# Editing a helical minibinder against a DUF6471 protein

The target was a DUF6471 domain-containing protein from Burkholderiales, possibly a single domain of it. The site was a largely hydrophobic helical surface, bordered by loops and charged side chains.

Target sequence: MDKEWEAEAKQLLKAELARQGVTYRELVSKLEVLGIKDDEKAIGNRISRGKFTLVFFLQCMRAIGVQQVDLRDRTKRADIGGSRTPW

Starting binder, 69 residues forming two helices: PSFEETLEEFERNLREIRRQYEDAKRYLASLSDISPEERASLLRLLEEAHALFMEFYRRALEELERAAQ

Structure prediction before any mutation:
Amino acid sequence: MDKEWEAEAKQLLKAELARQGVTYRELVSKLEVLGIKDDEKAIGNRISRGKFTLVFFLQCMRAIGVQQVDLRDRTKRADIGGSRTPW
Amino acid sequence: PSFEETLEEFERNLREIRRQYEDAKRYLASLSDISPEERASLLRLLEEAHALFMEFYRRALEELERAAQ
């Protein structure tokens, strides 16, 4: 049985990768720039299963340059309903 | 799964979340190549993620207790 926090962590990571437009291939390349070696197949499996550590999560955020994300309101702001901005 | 088994699983998950949080703090402290601003931003992300996971389990525990009434 999957741990519930792992399912939440998977959603957070996948949502932020999608928000930044970063593919798993690009993520691997960006991680290599930081000296963190992985491969596309392994990283995809790890993320899709939610079997990654918070350290790995931070490494991904470093790699894609995410500096300020309010994860607590992520689902509310990511909701396609809600406010329409002129922009 | 029994009520007792569900509570034991919650406790194991909380211990794991705490361990992951401490490991991540040590990771951030070990980085010598990031600016103070980057370190603060990553720490803030870590604190937000940790708070979210704790809130998730708090809500799940409340739901379990409500169902037991």

Every structure and outcome here came from computational prediction, and nothing was measured at the bench. Each step edited the parent sequence, meaning the best binder up to that point, and was compared with it.

## 1. Asn13→Phe/Glu55→Arg

Asn13, on the binder's first helix, grazed target Trp5, while Glu55, on the second, had no stable partner. Computed binding stayed level, and the parent sequence was kept. Phe13 lay against target Met1 and Trp5, and Arg55 against Thr75. Losses elsewhere, including binder Ser41's hydrogen bond to the target Gln67 backbone, may have offset these additions.

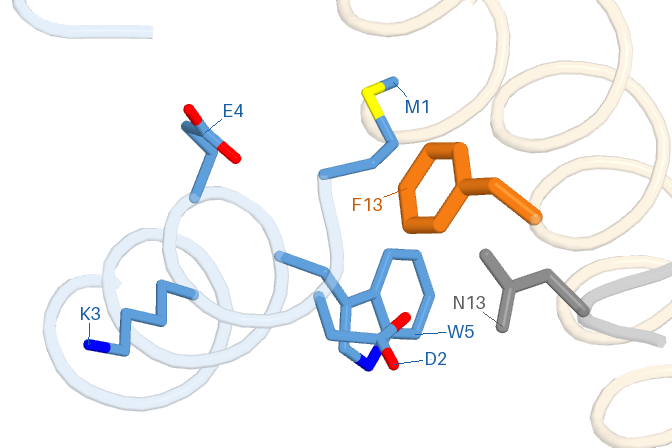
Asn13→Phe, with the old side chain gray, the new one orange, and target residues Met1 through Trp5 blue. Here and below, any dashes link polar atoms that lie close in one sampled model; the discussion ignores those that don't recur across predictions.

## 2. Asn13→Arg

The same asparagine at the edge of target Trp5 was replaced alone. There was no clear predicted change, and the edit was dropped. Arg13 only brushed target Met1 and Glu4, apparently too lightly for its charge to help.

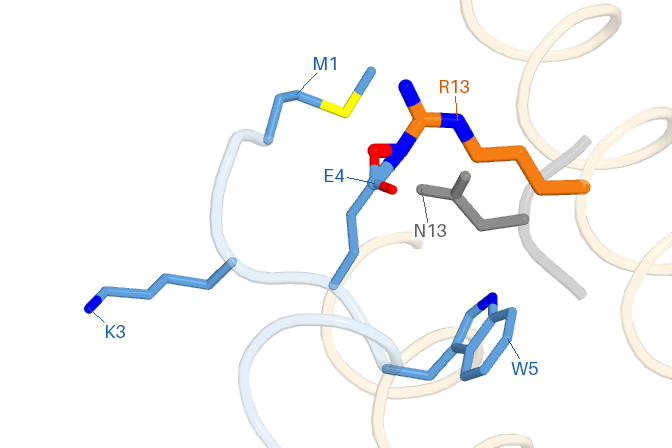
Asn13→Arg beside target Met1, Lys3, Glu4 and Trp5.

## 3. Glu16→Asp/Ala49→Gly

First-helix Glu16 had no lasting contact, and second-helix Ala49 just reached target Leu71. The pair tied with the parent sequence by the score and was set aside. Asp16 formed a salt bridge with target Lys3 and a hydrogen bond with Trp5, but sat near the like-charged Glu6, so attraction and repulsion may have cancelled. Gly49 remained marginal.

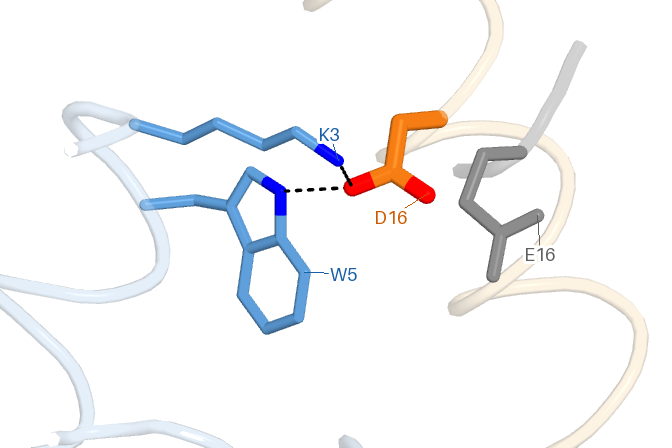
Glu16→Asp with target Lys3 and Trp5.

## 4. Ile34→Arg/Phe53→Lys

Ile34, in the binder's loop, skimmed target Arg62, and second-helix Phe53 rested on target Trp5, Ala9, Leu12 and Leu54. A large predicted loss ruled the pair out. The variant could not be placed reliably. Putting lysine on a hydrophobic patch and putting arginine beside another arginine were both plausible costs.

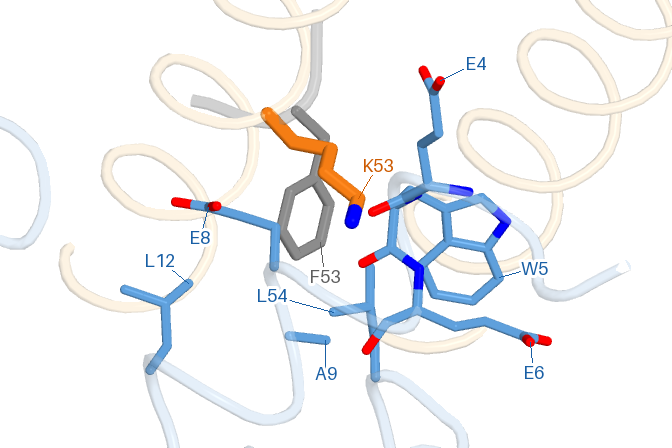
Phe53→Lys, laid onto the parent sequence's pose, near target Trp5, Ala9, Leu12 and Leu54.

## 5. Ile34→Arg/Phe56→Ser

Both old residues made only glancing contact, Ile34 with target Arg62 and second-helix Phe56 with target Glu4. Computed binding went down, and the edits were discarded. Again no dependable pose emerged. Sharing Ile34→Arg with step 4 cast suspicion on that edit, but it was never tested alone.

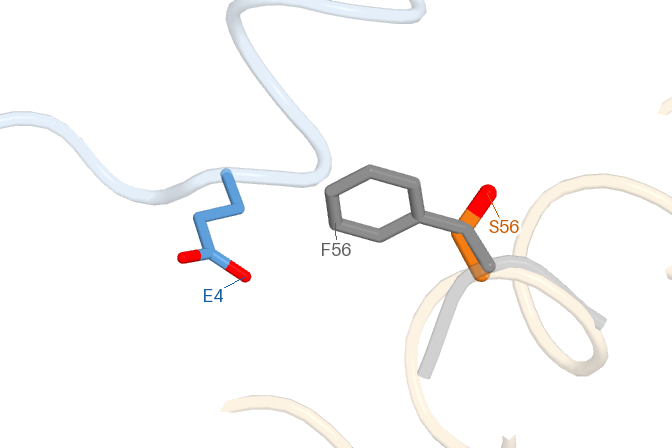
Phe56→Ser, laid onto the parent sequence's pose, near target Glu4.

## 6. Ile17→Leu/Gln20→Ile

On the first helix, Ile17 touched target Trp5, while Gln20 met target Thr53 and Leu54 and hydrogen-bonded to the latter's backbone. The edits were predicted to weaken binding greatly and were not kept. The resulting pose was uncertain. An isoleucine side chain cannot make that hydrogen bond, a possible cause, although the altered shape at 17 could also have mattered.

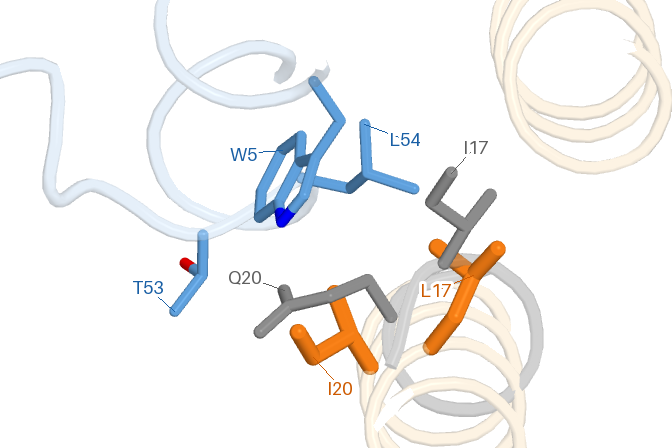
Ile17→Leu/Gln20→Ile with target Trp5, Thr53 and Leu54.

## 7. Phe53→Arg

Phe53 covered the target patch of Trp5, Ala9, Leu12 and Leu54. Its replacement brought a large predicted gain, and the variant became the parent sequence.

Arg53 stayed against target Trp5 and formed a salt bridge with Asp2. Arginine's flat, charged end can both lie on an aromatic ring and pair with an acid, which probably suited this spot. The pose also shifted: binder Phe56 took up contact with target Trp5 as binder Ile17 lost it, so part of the benefit may have been indirect.

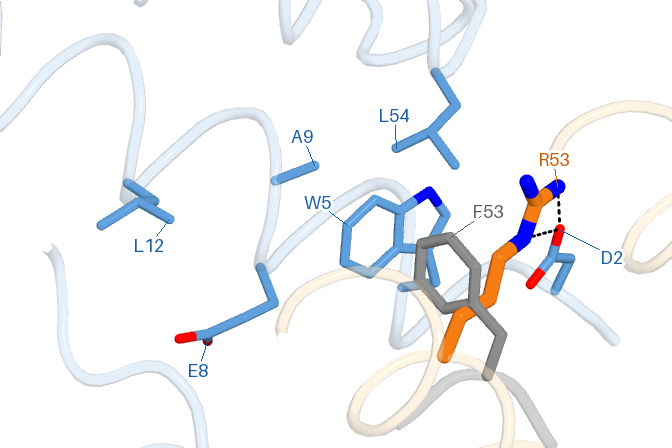
Phe53→Arg among target Asp2, Trp5, Glu8, Ala9, Leu12 and Leu54.

## 8. Arg53→Lys/Phe56→His

Arg53 engaged target Asp2 and Trp5, and Phe56 now lay across target Glu4, Trp5 and Glu8. The variant was far inferior by the score and was rejected. Lys53 kept the tryptophan contact but lost the salt bridge, while His56 held only target Glu8, with a hydrogen bond. Either edit could have contributed.

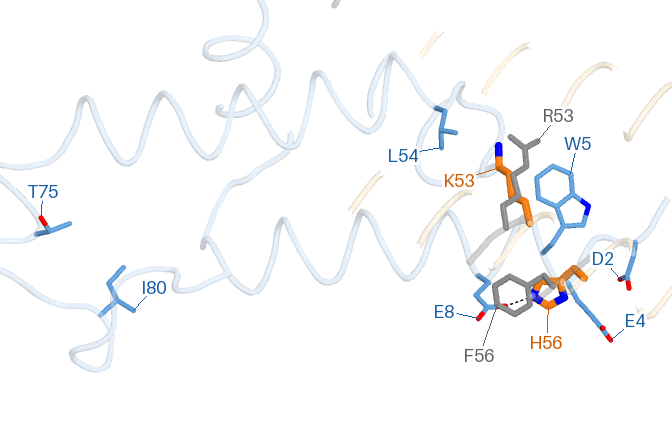
Arg53→Lys/Phe56→His near target Asp2, Glu4, Trp5 and Glu8.

## 9. Phe10→Met

Phe10, early in the first helix, leaned on target Met1. Predicted binding hardly moved, so phenylalanine stayed. Met10 made the same contact, suggesting that the target's chain end had no need of an aromatic partner.

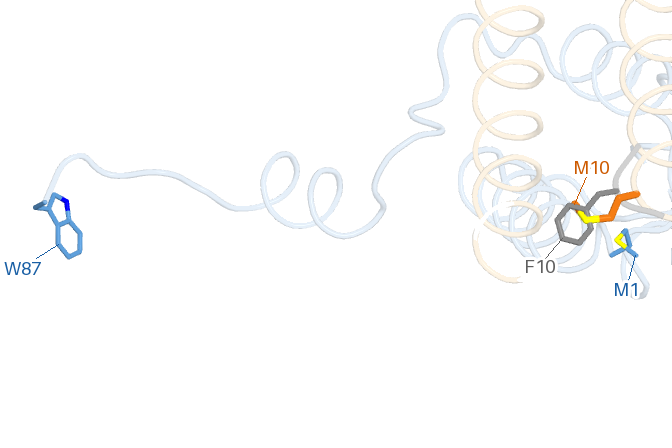
Phe10→Met with target Met1 and Trp87.

## 10. Leu31→Met/Glu63→Asp

Loop residue Leu31 sat against target Arg62, and second-helix Glu63 had no consistent contact. The result was even by the score, and neither edit was retained. Met31 still met the arginine and Asp63 remained free, as might be expected of conservative replacements.

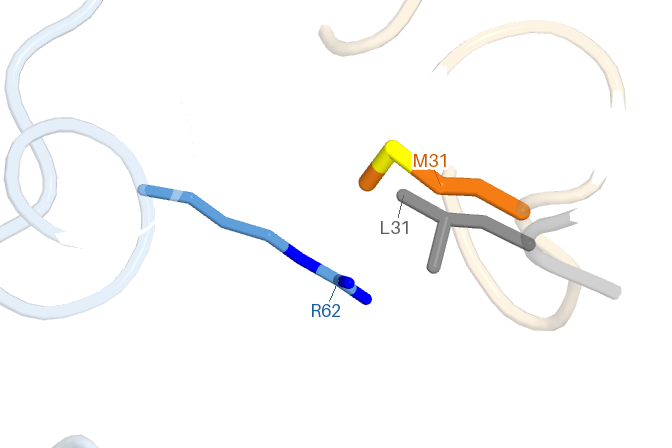
Leu31→Met beside target Arg62.

## 11. Arg53→Lys

Arg53, the partner of target Asp2 and Trp5, was now edited alone. Computed binding fell sharply, and arginine was kept. Lys53 touched the tryptophan without forming the salt bridge, and a new bridge from binder Asp33 to target Arg62 did not compensate. Positive charge alone seemed insufficient, and this edit could have accounted for step 8.

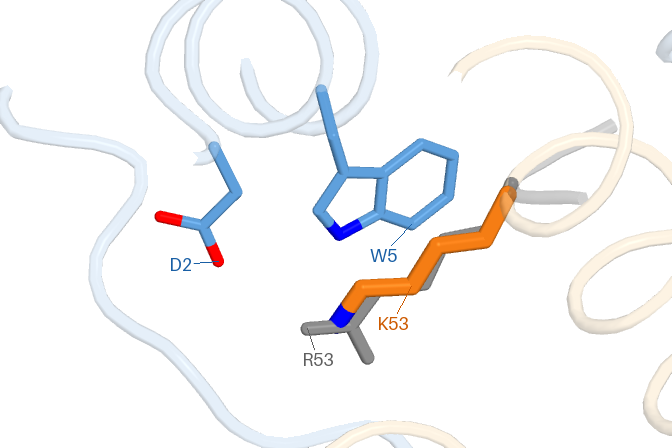
Arg53→Lys with target Asp2 and Trp5.

## 12. Ala49→Trp

In the shifted pose, the small Ala49 touched only target Trp5. The edit was predicted to strengthen binding and was carried forward.

Trp49 reached target Trp5, Ala9, Leu12, Phe52, Leu54, Phe57 and Leu71, including the surface that binder Phe53 had once covered. Its broad ring probably filled a hydrophobic hollow that alanine left open, outweighing some lost contacts elsewhere.

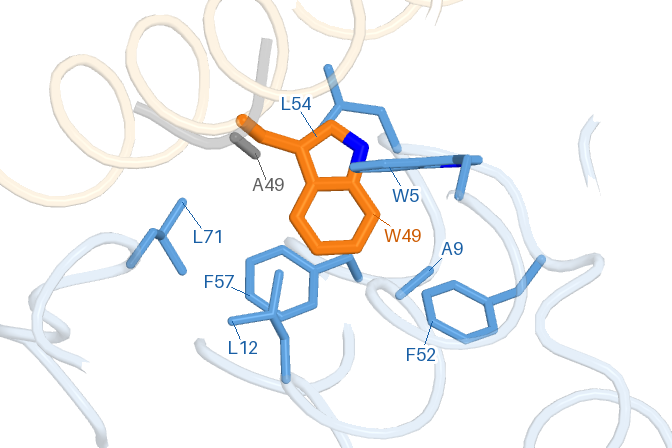
Ala49→Trp amid target Trp5, Ala9, Leu12, Phe52, Leu54, Phe57 and Leu71.

## 13. Asn13→Arg

By now Asn13 was hydrogen-bonded to target Asp2. Neither a predicted gain nor a loss followed, and the parent sequence stood. Arg13 formed a salt bridge with that aspartate and a hydrogen bond to the target Met1 backbone. Exchanging one polar interaction for others near the chain end apparently offered little.

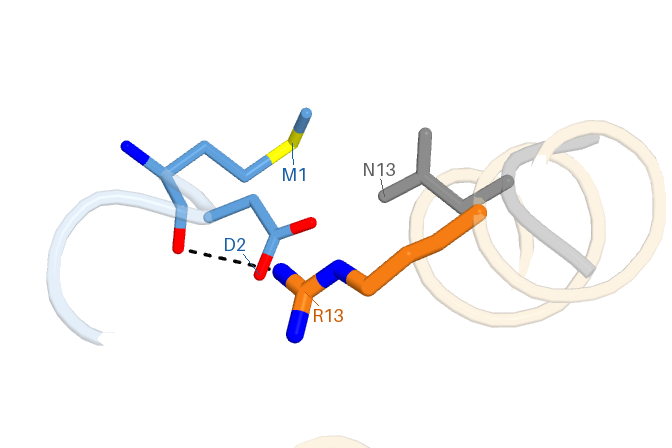
Asn13→Arg beside target Met1 and Asp2.

## 14. Asn13→Arg/Leu46→Ala

Asn13 again began with its hydrogen bond to target Asp2, while second-helix Leu46 touched target Leu58. The pair was superior by the score, and both edits entered the parent sequence.

Arg13 bridged to the aspartate, and Ala46 still met target Leu58, which binder Leu28 also regained. Comparison with step 13 pointed to Leu46→Ala as the difference, at least alongside Arg13. A smaller side chain may have eased the fit near the binder's bulky Trp49, though the contacts did not establish this.

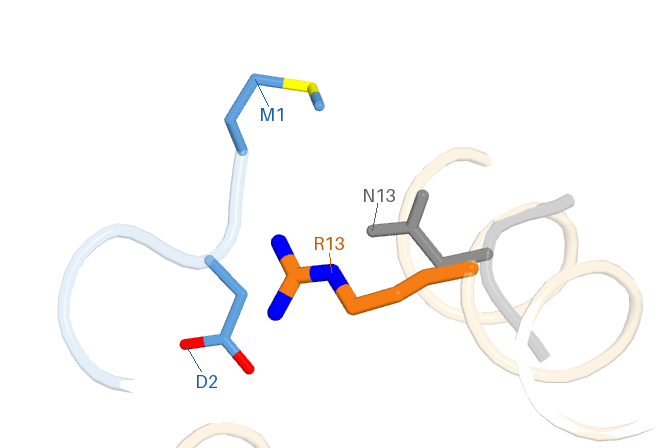
The Asn13→Arg edit of this pair, with target Met1 and Asp2.

## 15. Arg53→Ala

Arg53 now contacted only target Trp5, with target Asp2 paired to binder Arg13. Shortening it produced a large predicted loss, and the edit was dropped. Ala53 still touched the tryptophan, so the contacts explained little. The salt bridge was evidently not arginine's whole value, and broad coverage of the ring, perhaps with cation–π attraction, may have mattered.

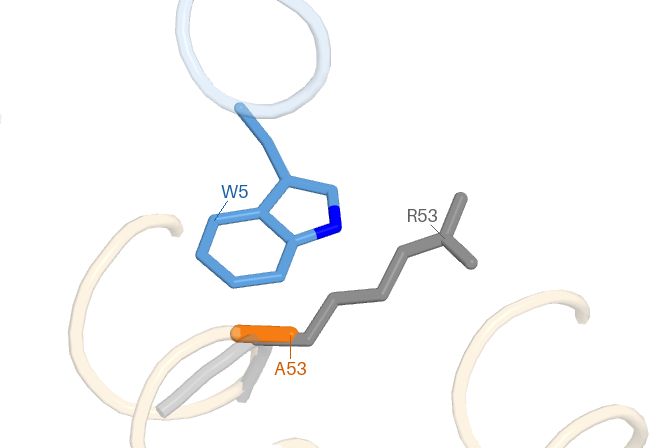
Arg53→Ala against target Trp5.

## 16. Arg13→Met/Arg53→Pro

Arg13 held the salt bridge to target Asp2, and Arg53 lay on target Trp5. Computed binding went down steeply, so both arginines stayed. Met13 touched target Lys3 instead, Pro53 remained by the tryptophan, and binder Trp49 lost target Leu12 and Phe52. Proline may have strained the helix, but its effect could not be separated from losing the arginines.

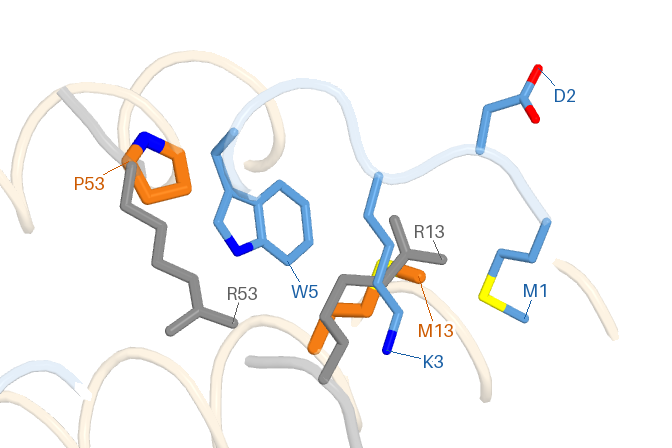
Arg13→Met/Arg53→Pro with target Met1, Asp2, Lys3 and Trp5.

## 17. Leu45→Met/Arg53→Ala

Second-helix Leu45 nestled among target Phe57, Leu58, Met61, Val69 and Leu71, while Arg53 covered Trp5. This variant was far inferior by the score and was discarded. Met45 kept target Met61 but otherwise turned to the loop from Val66 to Val69, and Ala53 still met the tryptophan. Because Arg53→Ala alone had caused a large predicted loss, methionine's share was unclear.

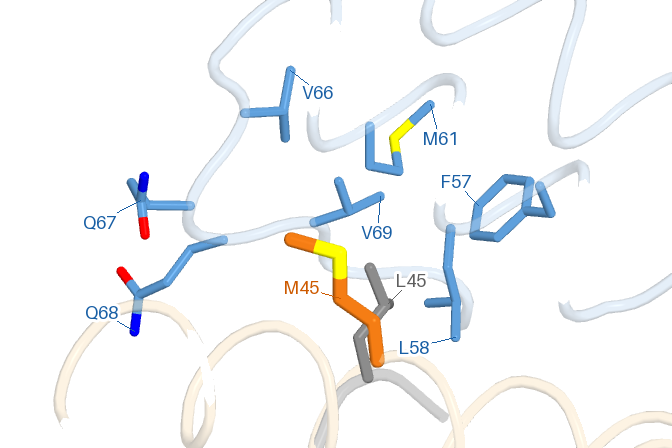
Leu45→Met near target Phe57, Leu58, Met61 and Val66 through Val69.

## 18. Trp49→Tyr

Trp49 occupied the hydrophobic hollow between target Trp5, Phe57 and their neighbors. Predicted binding was essentially unchanged, and tryptophan remained. Tyr49 kept target Trp5, Leu12, Leu54 and Phe57 while giving up Ala9, Phe52 and Leu71. An aromatic ring over the retained residues appeared to be enough.

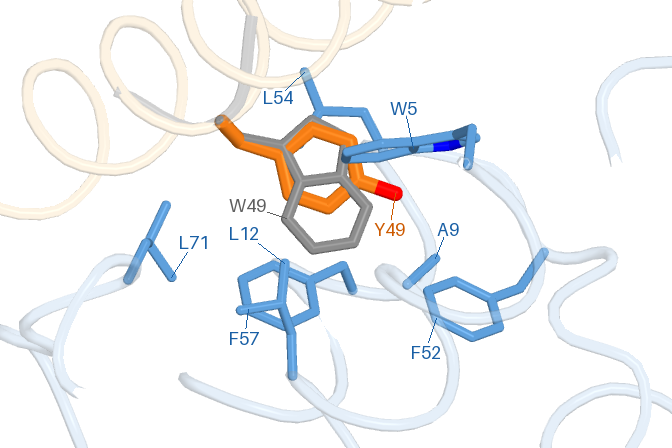
Trp49→Tyr with target residues including Trp5, Leu12, Leu54 and Phe57.

## 19. Arg13→Glu/Leu45→Trp

Arg13 paired with target Asp2, and Leu45 sat in the cluster around target Met61. The edits were predicted to weaken binding and were not adopted. Glu13 touched target Met1 and brought a negative charge close to Asp2, while Trp45 retained only target Phe57 and Met61. Repulsion, excess bulk or both could have been responsible.

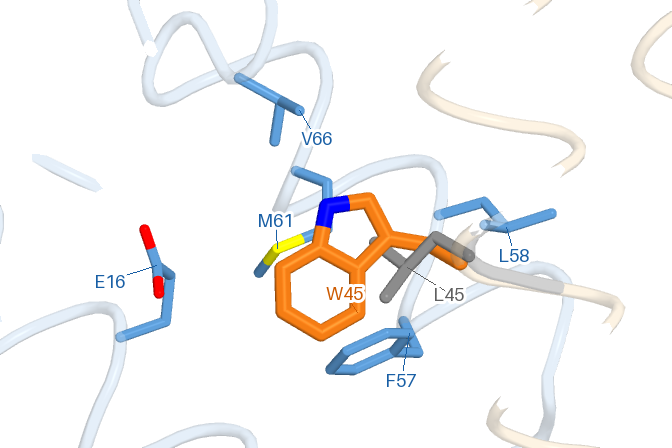
Leu45→Trp, with the old binder laid onto the new pose, near target Glu16, Phe57, Leu58, Met61 and Val66.

## The final design and what the predictions favored

The best design came from step 14 and carried Asn13→Arg/Leu46→Ala/Ala49→Trp/Phe53→Arg. It was far superior to the start by the score, with a confidently predicted interface.

Final sequence: PSFEETLEEFERRLREIRRQYEDAKRYLASLSDISPEERASLLRLAEEWHALRMEFYRRALEELERAAQ

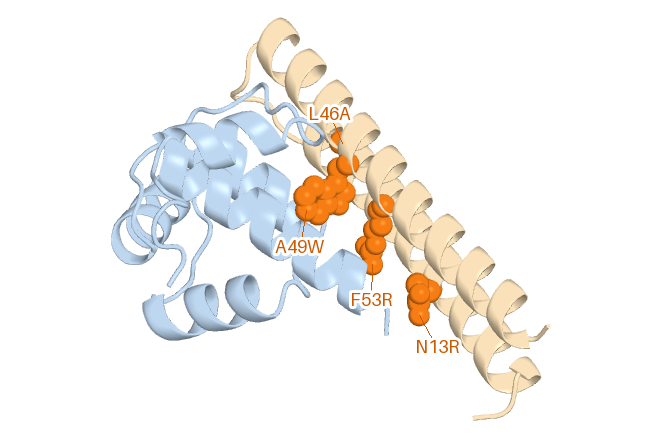
The final complex, with the target pale blue, the binder pale orange and side chains that differ from the start as orange spheres.

The predictions most strongly favored arginine at binder position 53, against target Trp5. Phenylalanine, lysine and alanine were each far inferior there. They also favored a large aromatic at 49 for the hydrophobic hollow, with tryptophan and tyrosine about equal. Alanine was preferred to leucine at 46 in the presence of Trp49 and Arg13, while arginine at 13 complemented target Asp2 but brought no predicted gain alone.

Other binder residues supported the modelled interface, though their roles were not isolated. Leu45 fitted a medium-sized hydrophobic side chain beside target Met61, Gln20 hydrogen-bonded to the target Leu54 backbone, and Tyr27 and Asp33 gave target Arg62 polar partners. Positions 10, 31 and 63 tolerated mild replacements.

Above all, the predictions argued against giving up Arg53. On the weaker evidence of paired edits, they also disfavored proline at 53, an acid at 13, tryptophan at 45, arginine at 34 and the loss of a hydrogen-bonding side chain at 20.